The target is a HigA family addiction module antidote protein from Betaproteobacteria, or possibly one domain of it.

Target sequence: MRHPGTILREDVLPALDISPAEFAVRMGVSPQSVTDLLLEKCALSPEMALHIAAFLKTSPESWLNMQADMDRWSAT

Starting nanobody binder, numbered sequentially along the chain: QVQLVETGGGLVQAGGSLRLSCAASGNTSGINTMGWYRQAPGKQRELVAAIDSQGYTKYADSVQGRFTISRDNAKNAVYLQMNSLTPEDTAVYFCNAKQVNLGGPSGVEYYWGQGTQVTVSS

This is the structural model for those sequences.
């Protein structure tokens, strides 16, 4: 099970050829919020999931489900 | 699966114009970036232009100022207006789409059209 931040850092941002700073600008969020997520220092919040989904044209549920799976895995 | 269908290629004299179109169909959720690549005989496939879901564009230096990429998000379609064409623009032009797919083996899937021939005669 991969953290949402890991998927963004390792797969998505490189494939789209955008930097973390550019990603933050595109979403309208602070660079620190993006850095914390990409370095796996925080869980993906519902608010951040909406920003990511809007930029990537994915469903917010896809991101929230992934974080929920991570939470279940961690709660053992 | 995403299918990409290109139209608009053909033969044109130098200095002329063409407009390429590409429409995506199938499971189009997560298509973030669409664009055009080209491959001339004996050369590797190269980026021509790309546009993301917010309209941010990127162009190869060789086409900057002559080509314009645009996008219709409602139709999942991308267009390439090619002006001031030269014989060096002769190539097969391929539509490309990058789909964010969290359920796949990687976070992004790539799709390509079959290509459309553009030939610019002198």

All structures and binding effects here are computed predictions, not experimental findings.

## Trial 1

Q: The binder's V100 (CDR3) packs against target V12, L56 and T58, while its I31 (CDR1) and Y110 (CDR3) only graze the target. What is the predicted effect on binding of I to K at position 31, V to K at 100 and Y to L at 110?

A: Negative, and no reliable pose emerges. Burying a charged lysine in a hydrophobic patch may be costly, but no mutation is isolated. The starting design remains the running best.

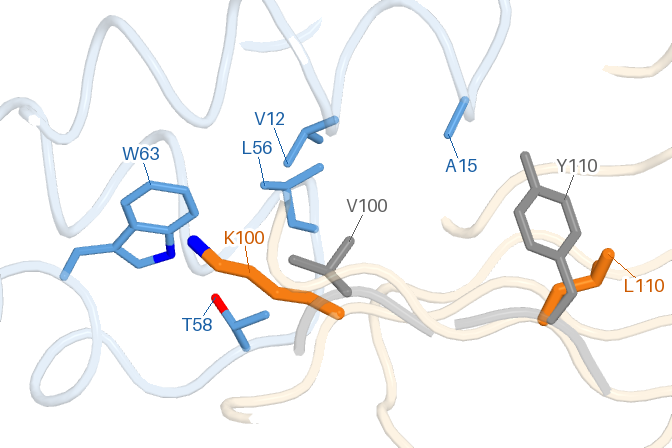
Binder V100K and Y110L, overlaid on the earlier pose near target V12, A15 and L56, with old side chains gray, new ones orange and target residues blue. Throughout, dashed lines are the polar contacts of just the one model drawn; the text follows the consensus of the predictions, so the two can differ.

## Trial 2

Q: G30 (CDR1) makes a backbone-to-backbone hydrogen bond with target K57. Is binding predicted to improve with G to A at position 30?

A: No, it is about the same, so glycine stays. That bond and two from the binder's CDR2 disappear, suggesting they are individually dispensable.

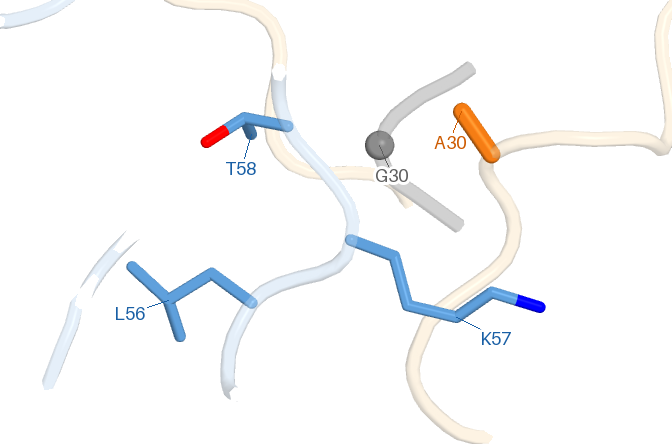
G30A beside target L56, K57 and T58.

## Trial 3

Q: Besides G30's bond, S106 brushes target D11 and V108 packs against target V12 and A15, both from CDR3. How does predicted affinity respond to G to E at position 30, S to Y at 106 and V to R at 108?

A: It falls, the pose is uncertain, and all three are dropped. Arginine may suit the nonpolar patch poorly, though the other mutations could be responsible.

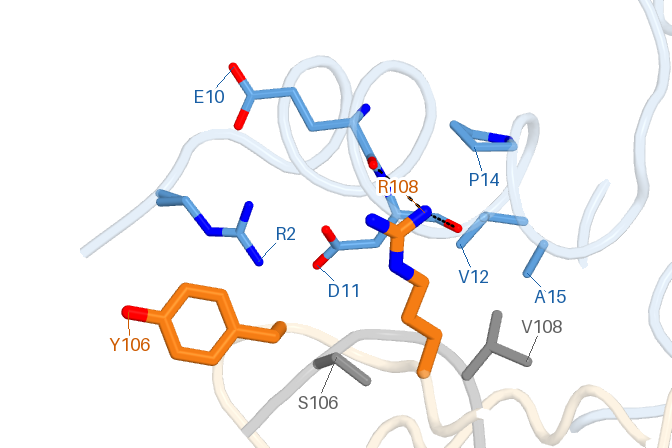
V108R and S106Y near target D11, V12 and A15.

## Trial 4

Q: N32 (CDR1) touches target L16 and S53 (CDR2) touches target K57; both hydrogen-bond to the target's F55 backbone. Y110 grazes target A15. Would N to S at position 32, S to W at 53 and Y to D at 110 strengthen modelled binding?

A: No, it would stay about the same, and none is kept. W53 adds packing on target A54 and F55, while S32 and D110 offer little contact. Gains and losses may cancel.

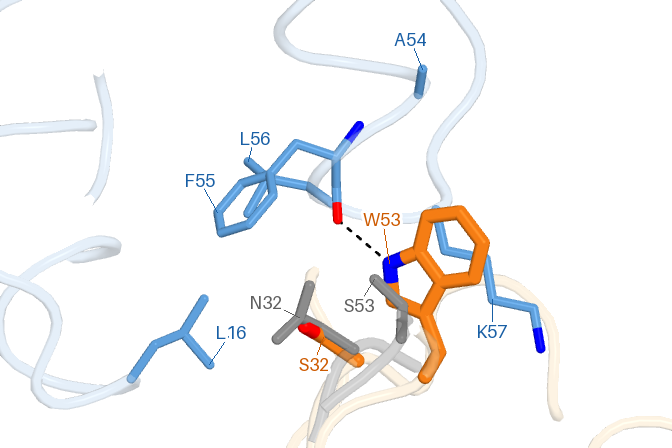
S53W and N32S near target L16, A54, F55 and K57.

## Trial 5

Q: K58 (CDR2) forms a salt bridge with target D17. What is the predicted effect of K to R at position 58?

A: Neutral. Arginine preserves the bridge, so either long, positive side chain seems to serve. Lysine stays.

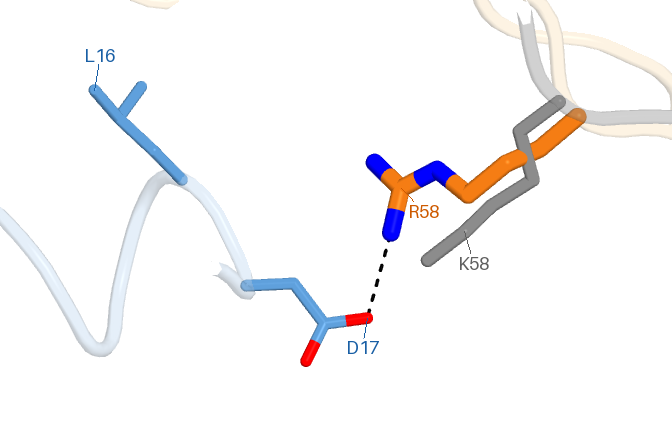
K58R beside target L16 and D17.

## Trial 6

Q: V108 rests on the target's helical V12 and A15. Is the binder predicted to bind better with V to I at position 108?

A: No, about the same, so valine stays. Isoleucine's extra carbon finds no new partner, and neighbouring G107 loses its backbone bond to target D11.

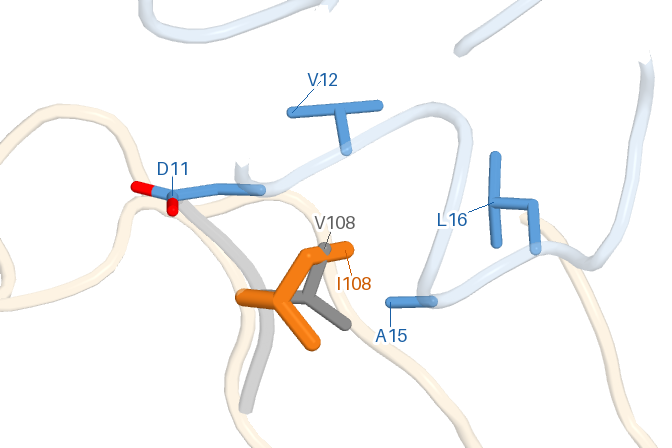
V108I near target D11, V12, A15 and L16.

## Trial 7

Q: G30 and S53 contact target K57, and Y56 (CDR2) lies against target R26. What happens to predicted affinity with G to L at position 30, S to E at 53 and Y to Q at 56?

A: It falls, and the set is discarded. Without a dependable pose, contacts cannot explain why.

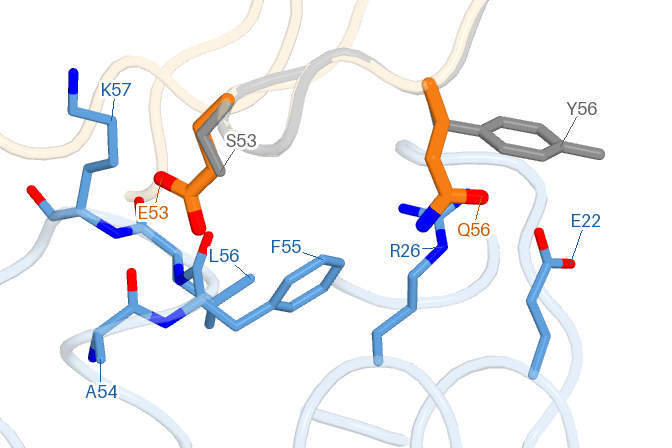
S53E and Y56Q, overlaid on the earlier pose near target R26, F55 and K57.

## Trial 8

Q: G107 (CDR3) hydrogen-bonds through its backbone to target D11. With G to K at position 107, would predicted binding get stronger?

A: Yes, and this becomes the running best. Lysine packs on target I7 and D11, and the binder's Y110 now packs on and hydrogen-bonds to target A15. The added contact apparently outweighs having the target's positive R2 nearby.

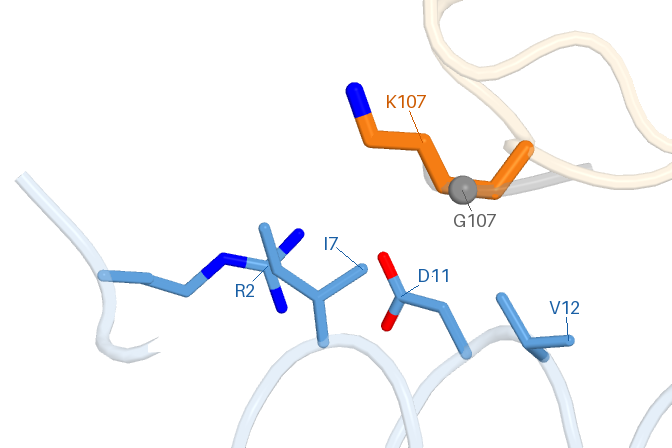
G107K among target R2, I7, D11 and V12.

## Trial 9

Q: K107 now lies against target I7 and D11. What is the predicted effect of K to P at position 107?

A: Negative, so lysine stays. Proline touches both residues, but Y110 loses its packing on target A15. The rigid ring may constrain the loop, or lysine's charge may matter near acidic D11.

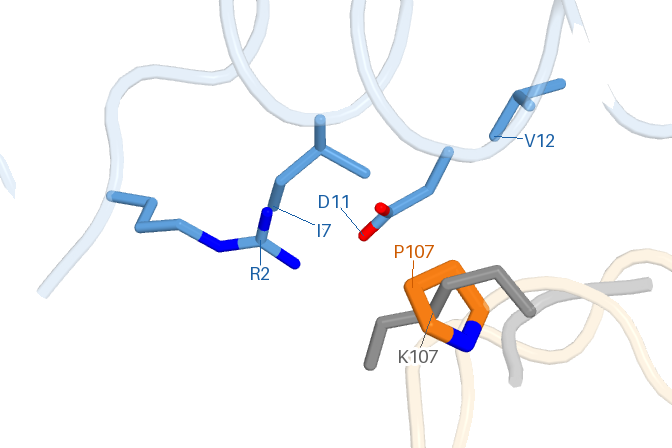
K107P among target R2, I7, D11 and V12.

## Trial 10

Q: Q54 (CDR2) packs on target R26 and F55 and hydrogen-bonds to the R26 backbone. Does modelled binding improve with Q to E at position 54?

A: No, it is about the same, and glutamine stays. Glutamate gains a salt bridge to R26, perhaps offset by lost hydrogen bonds, including S53's to target F55.

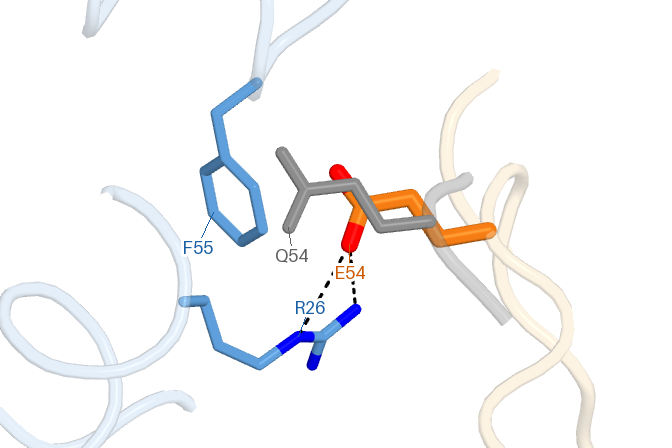
Q54E beside target R26 and F55.

## Trial 11

Q: S53 contacts target F55 and K57, Y110 contacts target A15, and E109 (CDR3) has no lasting partner. How does predicted affinity change with S to G at position 53, E to S at 109 and Y to I at 110?

A: It holds steady, and none is retained. G53 only skims K57, while S109 and I110 make no stable contact, so the original contacts seem secondary.

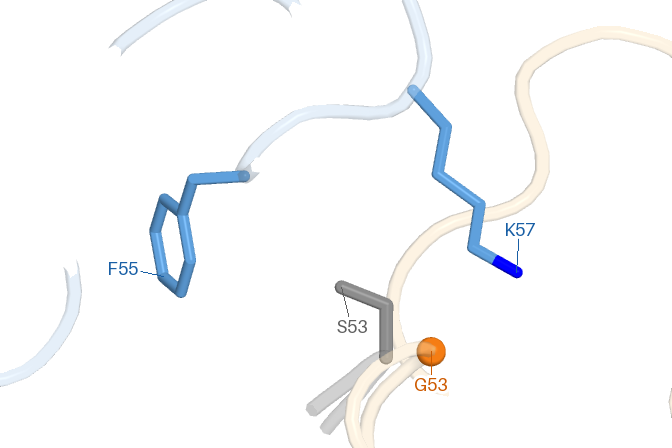
S53G beside target F55 and K57.

## Trial 12

Q: K107 packs on target I7 and D11, close to R2. Would K to L at position 107 strengthen predicted binding?

A: No, it would weaken, so lysine stays. Leucine touches D11 but misses I7, and the binder's K98 loses its bond to target A15. Lysine's reach or charge probably matters more than hydrophobicity.

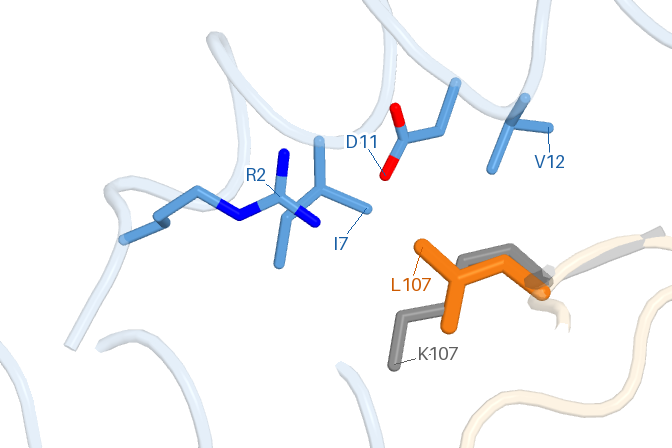
K107L among target R2, I7, D11 and V12.

## Trial 13

Q: In the running best, V100 packs against target L16, L56 and T58. What is the predicted effect of V to I at position 100?

A: Positive, giving a new running best. Isoleucine packs on L56 and T58, while hydrogen bonds from N32 and Q54 rearrange. It may fill the space better, though the contacts do not clearly explain the gain.

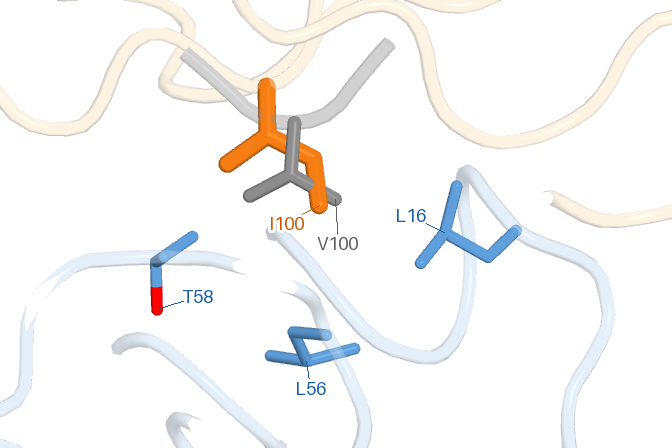
V100I near target L16, L56 and T58.

## Trial 14

Q: Q54 now packs on target F55 and hydrogen-bonds to the target backbone at A54 and F55. Is binding predicted to improve with Q to G at position 54?

A: No, it is far worse, and glutamine stays. Glycine makes no steady contact and may loosen the loop. Since glutamate was tolerated, a side chain reaching F55 seems to be what counts.

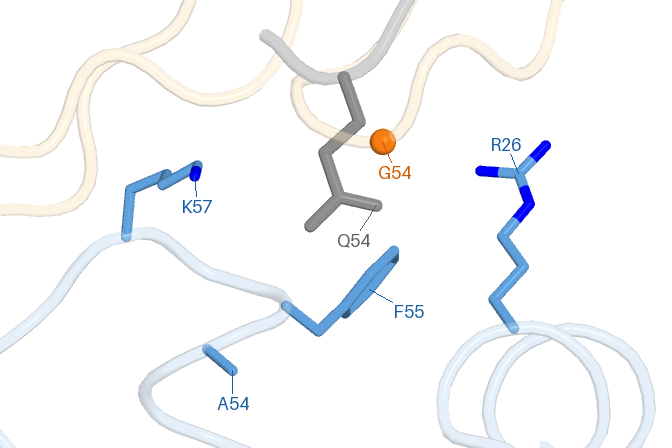
Q54G near target R26, A54, F55 and K57.

## Trial 15

Q: K58 now hydrogen-bonds to the target's D17 backbone and forms a salt bridge with target E22. How does predicted affinity respond to K to N at position 58?

A: It falls sharply, so lysine stays. Short, neutral asparagine loses both contacts. Given arginine's earlier result, this acidic patch appears to need a long, positive partner.

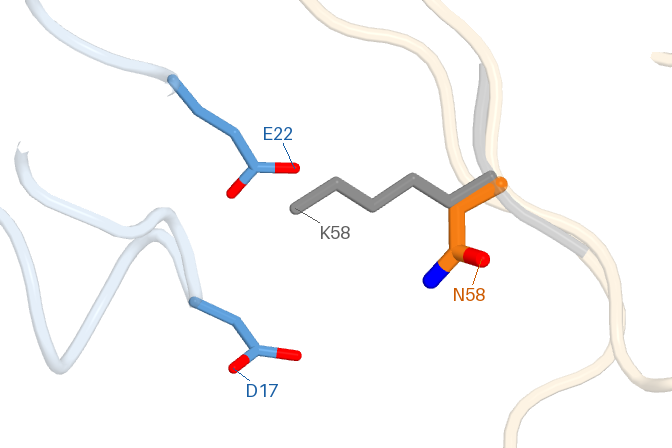
K58N near target D17 and E22.

## Trial 16

Q: Y56 packs against target R26. With Y to A at position 56, would modelled binding get stronger?

A: No, it would stay about the same, and tyrosine is retained. Alanine hardly reaches R26, and K58's bridge to target E22 disappears. Neither contact seems essential.

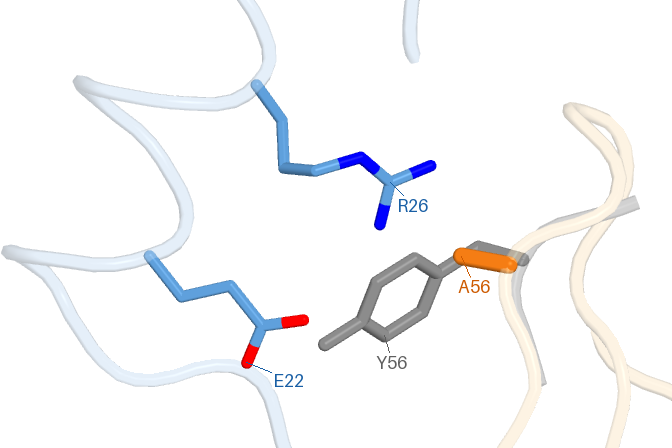
Y56A near target E22 and R26.

## Trial 17

Q: I100 packs on target L56 and T58. What is the predicted effect of I to L at position 100?

A: Neutral, so isoleucine stays. Leucine keeps both contacts, suggesting that hydrophobic size matters more than branching.

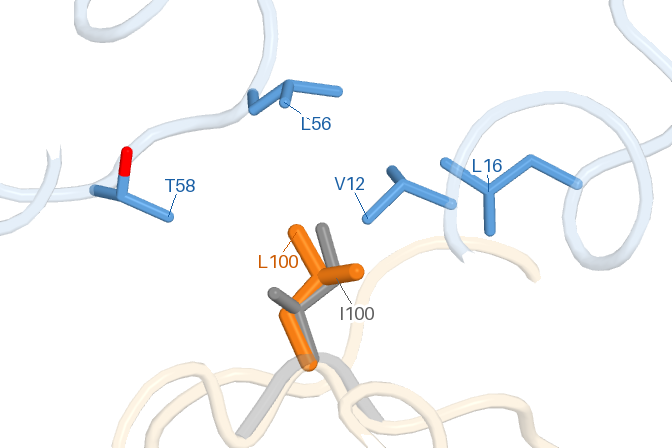
I100L near target V12, L16, L56 and T58.

## Trial 18

Q: N32 touches target L16 and hydrogen-bonds to the target's L56 backbone; Q99 and G104 (CDR3) have no steady contacts. Is binding predicted to improve with N to F at position 32, Q to R at 99 and G to S at 104?

A: Yes, and all three join the running best. F32 packs among target L16, I18, F55 and L56, while R99 and S104 remain unengaged. An aromatic ring plausibly suits this hydrophobic cluster, but its contribution is not isolated.

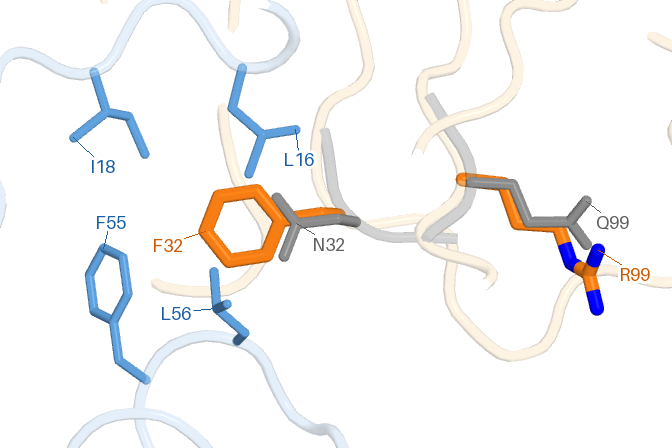
N32F and Q99R, shown with target L16, I18, F55 and L56.

## Trial 19

Q: K98 (CDR3) hydrogen-bonds to the target's A15 backbone and packs on L16, K107 packs on target I7, D11 and V12, and E109 is unengaged. How does predicted affinity change with K to R at position 98, K to G at 107 and E to S at 109?

A: It falls sharply, and the set is dropped. R98 keeps the bond but loses the packing, G107 only grazes V12, and S109 remains unengaged. Undoing trial 8 probably contributes, though the effects cannot be separated.

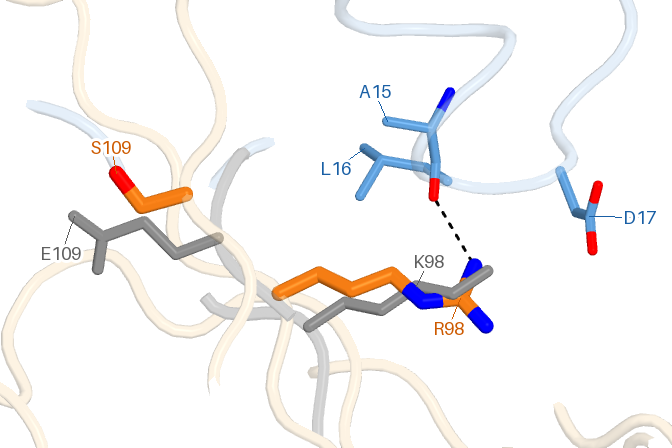
K98R and E109S, shown with target A15, L16 and D17.

## What the target wants

The overall best design comes from trial 18 and carries F32, R99, I100, S104 and K107. It is predicted to bind far better than the start, with a confidently modelled interface.

Final sequence: QVQLVETGGGLVQAGGSLRLSCAASGNTSGIFTMGWYRQAPGKQRELVAAIDSQGYTKYADSVQGRFTISRDNAKNAVYLQMNSLTPEDTAVYFCNAKRINLGSPSKVEYYWGQGTQVTVSS

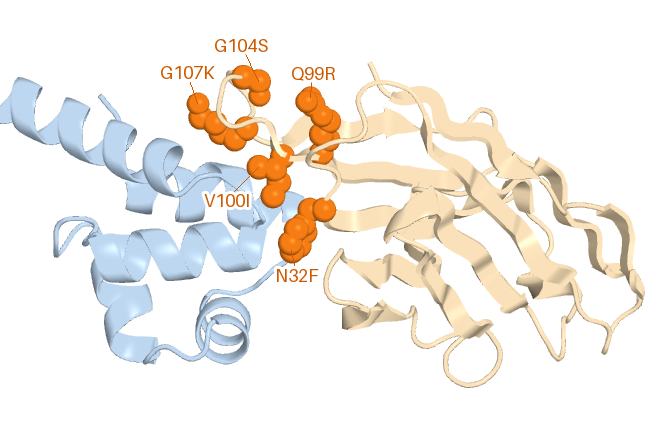
The final complex, with target pale blue, binder pale orange and side chains that differ from the start as orange spheres.

The predictions favor hydrophobic coverage of the target's V12, L16, I18, F55 and L56: isoleucine or leucine at binder position 100, valine or isoleucine at 108, and probably phenylalanine at 32. Around that core, they favor lysine at 107 against target I7 and D11, lysine or arginine at 58 facing the D17 and E22 patch, and glutamine or glutamate at 54 reaching F55. The binder's D52 pairs with target R26 and its L102 packs on target W63 and M66, but neither is tested, and K98 is never mutated alone.

Positions 53, 56 and 110 appear more forgiving. The predictions argue against glycine at 54, asparagine at 58, and glycine, proline or leucine at 107. Less certainly, they also discourage charged side chains at 100 and 108.